Interviewer: The binder covers a largely helical, hydrophobic surface, edged with charged residues, on an ECF-subfamily sigma-24 subunit of RNA polymerase from Leptonema illini.

The target: MSQGQETFRYLYNTFRMPIYGFLRRSVGDEQTALDLMQDVFLNFIRIFKDKEIPDENRCRMYLFRAARNILINYYKSSYNRRVHLHDDPEKLAAPGSSSAVEASVIGADQKERAMRIFSDLLQHLNEVERNALILRFEHGMTIEQVAEVLDLSVTTAFRMLKKAKEQLVTEGKKIGFQPADLEW

The starting minibinder: MIFDFSDPADRRLFEALIRAFDASLALQVRLIRRRNRGGDDDDDEELEREEEEDRKAYLDFLSALAAR

Structure prediction before any mutation:
């Protein structure tokens, strides 16, 4: 019993920042990304409390897949709600503690900079293609792992990354990169 | 702004990024070819080398990013 709780605690501490970072790239609000991250882990615990917990790599893949799915549902809900917004300011005045923000201070600085570079240079990519890049280059996933998280065929994930590379070279040429230096 | 190719650090980062893409795509082509041959492992040494090259290219990209 306590051994399962220790495993969940370990997985939370190991993957909360990567999962938060993935969610944060897709939602513009820090608190929303934190809330969605907590929902990912609560659902994981609910599913695996009475089952054998998989190895760490399979748990990682499950968590990212769950995060991707929760984003899809979030945007479906958010789109449906936009026409029913109240402009009552007192509903917005909840005295929310910012203590849940401590996760945002730690450790993703280099990889966040990489994604900012991709975002600025590869603005032609749609959301799925952008998520493929995030999973590959921020989270170090293989193309097969990217396909698994995004529920794509490996062929589709391959084409997305190839397209992204081709666009990167094209945009680099526009700002002075010399393609003759590349052996492709 | 992202890249100024008169800056050597930006040039190295951009080249490392391209090489990281190339390594990932090449490894996937190898995996597809291996799967199409019905799991024949004649090229296990080649697969291991390309896996190592993919890992190295990714680490080189992260290193170039840190140096920028």
């Amino acid at each position: 019993m306590s051994q399962g709780q220790e495993t969940f605690r370990y997985l939370y501490n190991t993957f909360r920042m990567p999962i938060y970072g993935f969610l944060r790239r897709s939602v513009g609000d820090e608190q929303t990304a934190l809330d969605l991250m907590q929902d990912v882990f609560l659902n994981f615990i609910r599913i695996f409390k009475d089952k054998e917990i998989p190895d760490e790599n399979r748990c990682r893949m499950y968590l990212f897949r769950a995060a991707r799915n929760i984003l899809i549902n979030y945007y479906k809900s958010s789109y449906n709600r936009r026409v029913h917004l109240h402009d009552d300011p007192e509903k917005l005045a909840a005295p929310g503690s910012s203590s849940a923000v401590e996760a945002s201070v730690i450790g993703a600085d280099q990889k966040e900079r990489a994604m900012r570079i991709f975002s600025d240079l590869l603005q032609h990519l749609n959301e799925v293609e952008r998520n493929a890049l995030i999973l590959r280059f921020e989270h170090g996933m293989t193309i097969e792992q990217v396909a698994e998280v995004l529920d794509l065929s490996v062929t589709t994930a391959f084409r997305m990354l190839k397209k992204a590379k081709e666009q990167l070279v094209t945009e680099g040429k526009k700002i002075g990169f010399q393609p003759a230096d590349l052996e492709w | 702004m992202i890249f100024d190719f008169s800056d050597p650090a930006d040039r190295r980062l951009f080249e490392a990024l391209i090489r990281a893409f190339d390594a990932s795509l090449a490894l996937q082509v190898r995996l597809i070819r291996r799967r199409n041959r019905g799991g024949d492992d004649d090229d296990d040494e080649e697969l291991e080398r390309e896996e190592e090259e993919d890992r190295k290219a990714y680490l080189d990209f992260l290193s170039a990013l840190a140096a920028r």

Designer: Its first helix lies along that surface, flanked by its N-terminal loop and second helix. All structures and outcomes here are model predictions, so experiments might disagree.

Interviewer: Say we make D22F+Y58F in the binder. Gain, loss or no real change?

Designer: D22 forms a salt bridge with target K165, and Y58 hydrogen-bonds to the backbone of target F137 and G140. A large predicted loss, with no reliable pose. Phenylalanine can supply neither polar link, which may explain it.

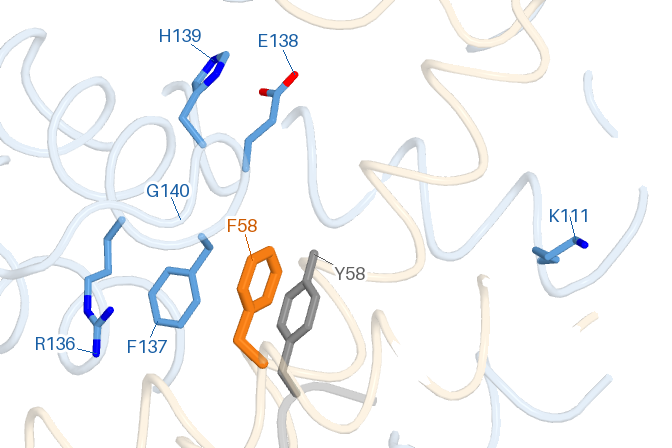
Y58F near target F137 and G140, with the old side chain gray, the new one orange and target residues blue. Throughout, dashed lines are the polar contacts of just the one model drawn; only those that persist from model to model count as bonds in the text.

Interviewer: Might F21Q+L62Q bind more poorly?

Designer: F21 sits among target L133, F137, L161, A164, K165 and L168, while L62 grazes F137. Yes, far poorer binding is expected. The complex is uncertain, but a polar amide probably suits that greasy pocket badly.

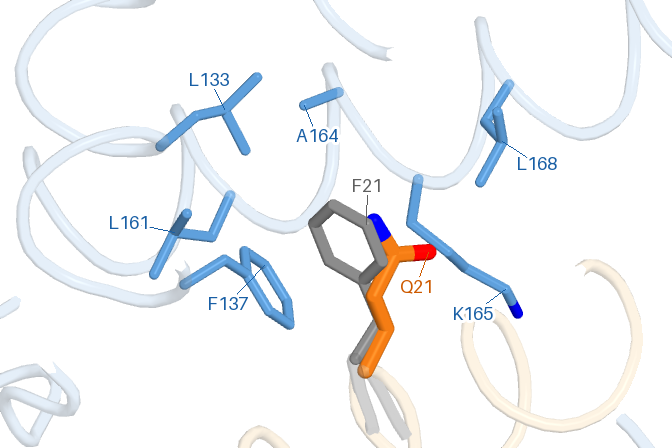
F21Q, overlaid on the earlier pose, among target L133, F137 and L168.

Interviewer: Is F14W+F21W likely to hurt?

Designer: F14 rests against target L168, G172 and F177, and F21 occupies its pocket. Yes, it is predicted to hurt badly, leaving no trustworthy placement. Tryptophan may be too bulky at either site.

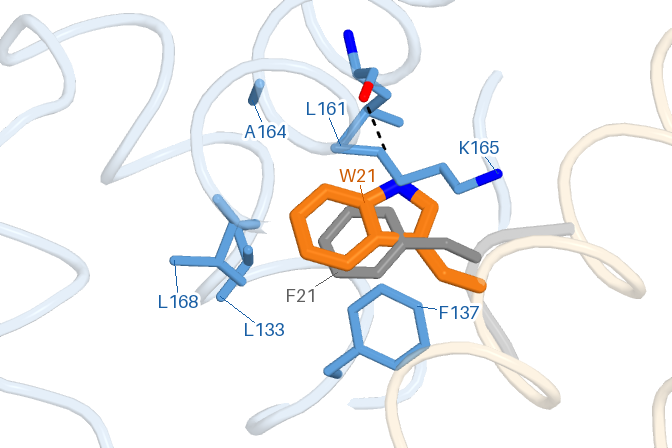
F21W beside target F137, L161 and L168.

Interviewer: Does L65I+R68N improve or worsen binding?

Designer: L65, on the second helix, touches target Q110 and A114; R68 brushes target I117. It worsens predicted binding sharply, and no clear pose emerges. Such modest contacts don't explain that.

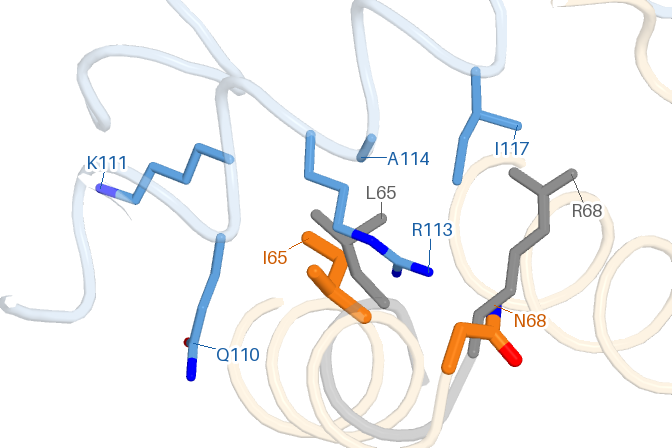
L65I+R68N near target Q110, A114 and I117.

Interviewer: And F3E+F21H: gain, loss or neither?

Designer: F3, in the loop, covers target I117 and L121, and F21 is the pocket residue. A large computed loss, without a dependable structure. Both swaps bring polar groups to hydrophobic patches, so either could be responsible.

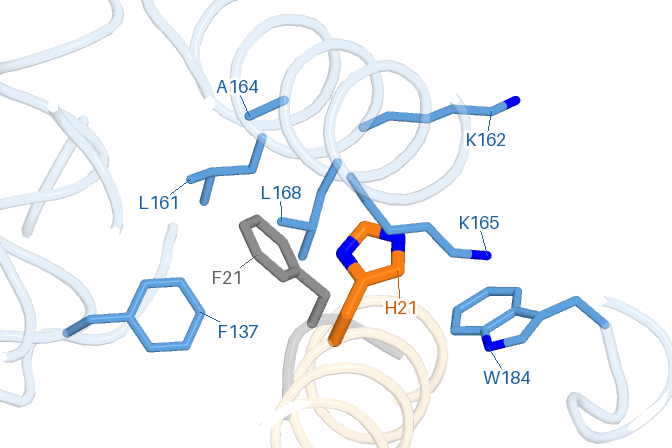
F21H, overlaid on the earlier pose, near target F137, L161 and L168.

Interviewer: Would you expect F14L+E15D to bind more poorly?

Designer: F14 and E15 both touch target F177, and E15 lies near the like-charged target D181. Yes, much poorer binding is expected, and the pose is unresolved. Leucine may underfill the ring's space, while aspartate keeps the negative charge.

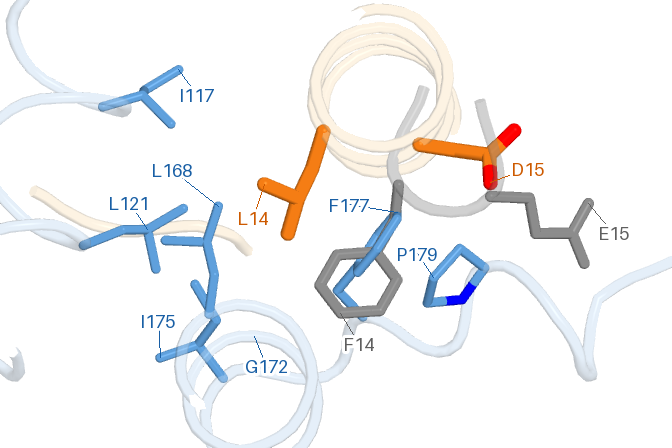
F14L+E15D near target L168, G172 and F177.

Interviewer: Could F21Y+F61Y hurt the interaction?

Designer: F21 and F61 both contact target F137, and F61 also reaches F118. Yes, the prediction is much worse, with no credible docking. The added hydroxyls may lack room or hydrogen-bond partners.

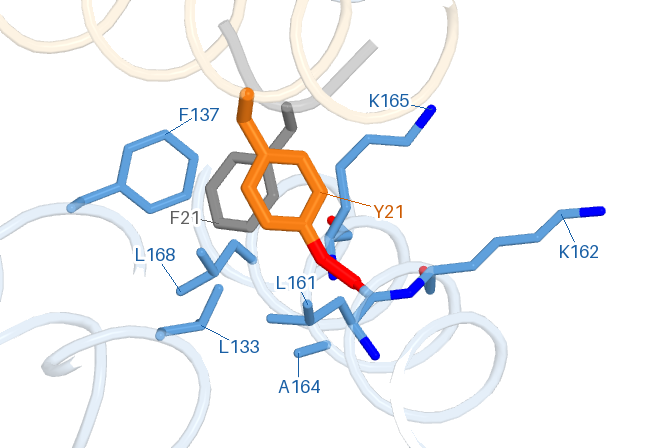
F21Y among target L133, F137 and A164.

Interviewer: Can you tell me whether D22W+S24Y improves or worsens binding?

Designer: D22 pairs with target K165; S24 hydrogen-bonds to target R136 and touches I143. It worsens modelled binding greatly, with no settled arrangement. Large rings probably disrupt those compact polar contacts.

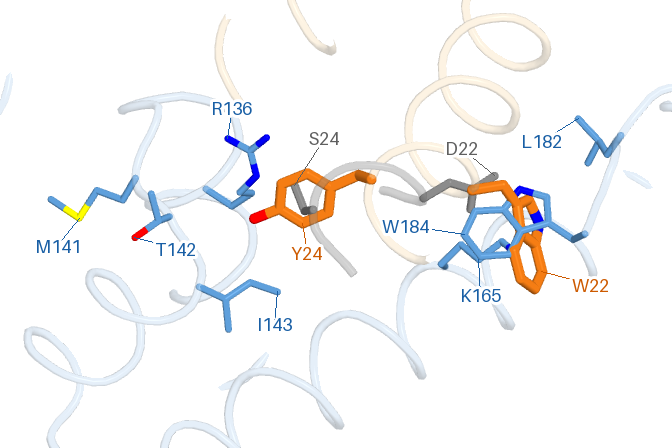
D22W+S24Y, overlaid on the earlier pose, near target R136, I143 and K165.

Interviewer: Say we introduce I2V+A67G. Gain, loss or no change?

Designer: I2 touches target I117 and D120, while A67, near the C-terminus, has no steady partner. A predicted gain, so this becomes the working design. V2 keeps only D120, and G67 skims target Q110 and K111. Binder D7 and D10 gain salt bridges to target R113, and F3 reaches target I175, though F5 and L17 lose some packing. The smaller side chains may let the binder settle differently, but neither swap earns the credit alone.

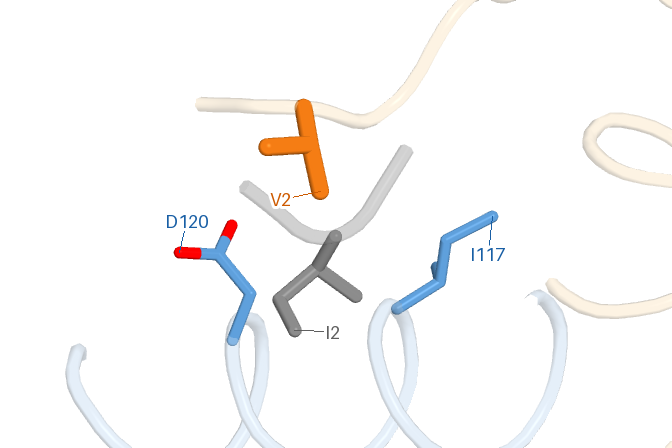
I2V near target I117 and D120, with the old binder overlaid on the new pose.

Interviewer: Might F3I+L13S weaken that working design?

Designer: F3 now touches target I117 and I175, and L13 lies against target A114 and I117. Yes, much weaker binding is expected, with no convincing pose. Both swaps plausibly strip hydrophobic cover from I117.

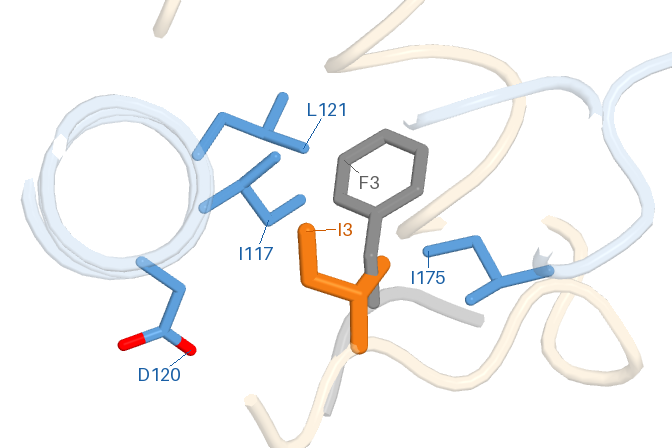
F3I near target I117, L121 and I175.

Interviewer: Is V2I+I18L likely to do harm?

Designer: V2 touches target D120, and I18 meets target K165 and V169. Yes, the predicted harm is large. L18 adds target L168 and F177, but the restored I2 has no steady contact, and both the R113 salt bridges and the F3 contact with I175 disappear. The extra packing apparently cannot compensate.

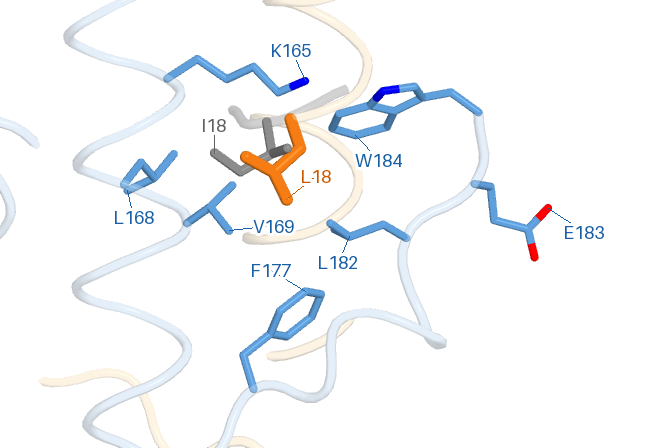
I18L among target K165, L168, V169 and F177.

Interviewer: Does F3V+L17M improve or worsen things?

Designer: F3 spans target I117 and I175, while L17 leans on target F137. It worsens the prediction greatly, leaving the placement unclear. Valine may be too short for that span, though L17M could also contribute.

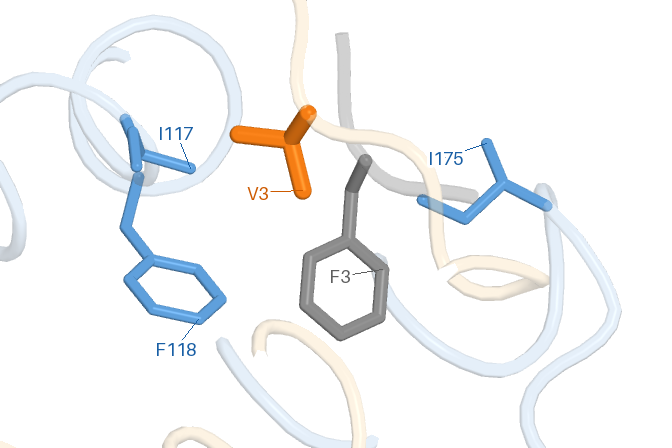
F3V near target I117, F118 and I175.

Interviewer: With F5I+L17V, is it a gain, a loss or neither?

Designer: F5 sits against target I175 and F177, and L17 against F137. A large predicted loss. I5 trades I175 for G176, and V17 adds target F118 and L168. Other packing appears too, but the R113 salt bridges vanish and D10 leaves I117. Loosening that edge may outweigh the additions.

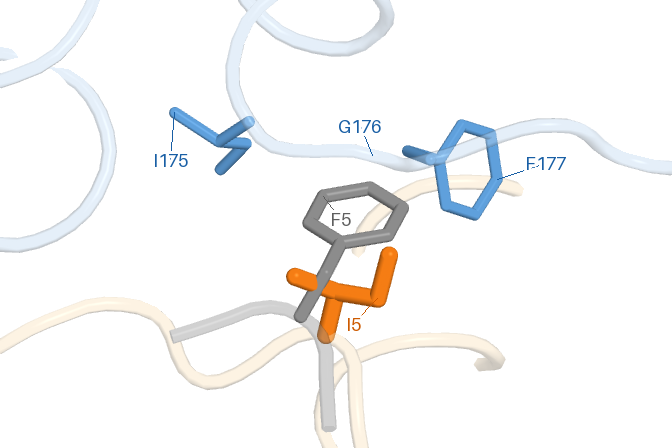
F5I near target I175, G176 and F177.

Interviewer: Should E15V+F21M bind more poorly?

Designer: E15 now only grazes target F177, and F21 sits in the pocket by L133 and F137. No, it is expected to bind better, and becomes the working design. V15 meets target L182. M21 keeps L133, F137, A164 and K165 but gives up L161, which binder L25 picks up. Binder F5 also reaches target D181, and L17 regains F118. Flexible, nonpolar methionine may suit the pocket, and valine removes a charge from an acidic neighbourhood; their effects can't be separated.

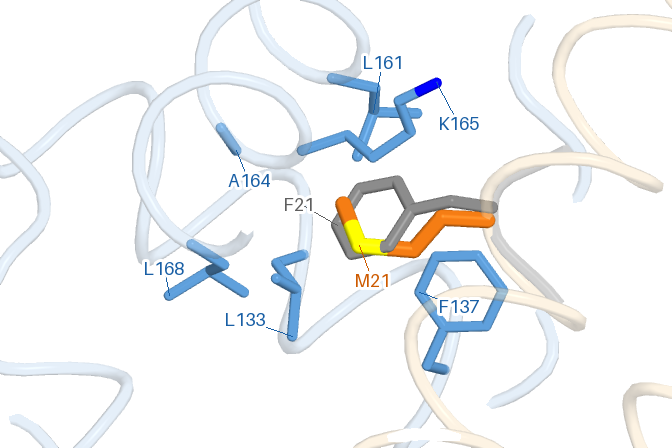
F21M among target L133, F137, A164 and K165.

Interviewer: Would A20V+F61M hurt binding?

Designer: A20 lies against target F137, and F61 against F118 and F137. Yes, a steep drop is predicted, with no reliable complex. Valine may crowd F137, or methionine may poorly replace the aromatic contact.

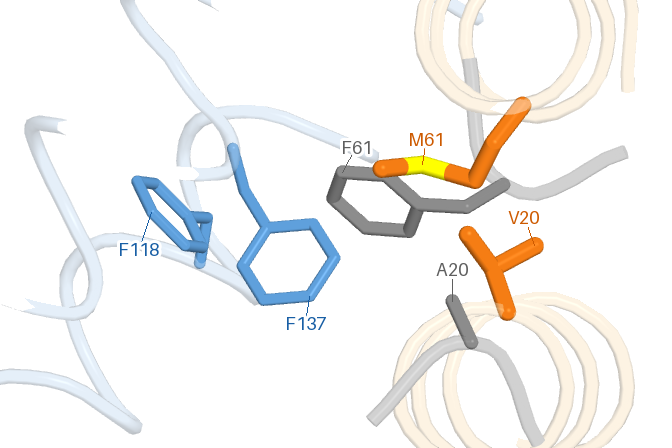
A20V+F61M beside target F118 and F137.

Interviewer: Which design comes out best overall?

Designer: The one carrying I2V+E15V+F21M+A67G, predicted to be far better than the start, with a confidently modelled interface.

Its sequence: MVFDFSDPADRRLFVALIRAMDASLALQVRLIRRRNRGGDDDDDEELEREEEEDRKAYLDFLSALAGR

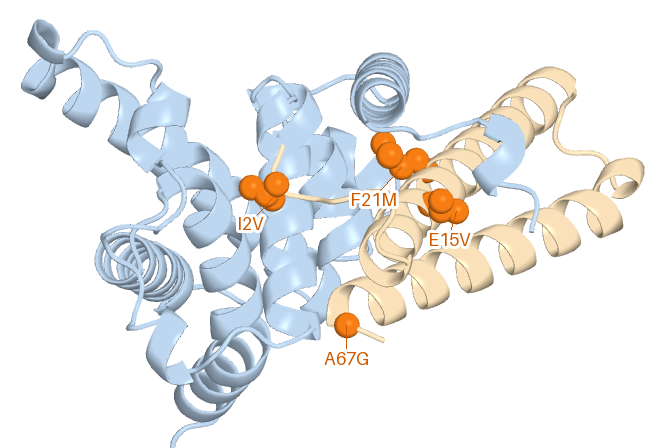
The whole final complex, target pale blue and binder pale orange, with side chains that differ from the start as orange spheres.

Interviewer: So what does this target want from a binder?

Designer: The predictions favor a closely fitted hydrophobic centre. That means binder M21 in the pocket by target L133 and F137, small A20 and aromatic F61 against F137, and phenylalanines at 3, 5 and 14 over the stretch lined by target I117, L121, I175 and F177. Nonpolar binder L13, V15 and L17 extend the cover.

Around it, they favor keeping polar partners: binder D10 with target R113, D22 with K165, S24 and D54 with R136, and Y58 with the G140 backbone.

They disfavor designs with polar or larger residues at 21, smaller ones at 3, or rings at 22, and those that trade the R113 pairing for extra packing. Since every swap comes paired with another, each single-position preference remains an inference.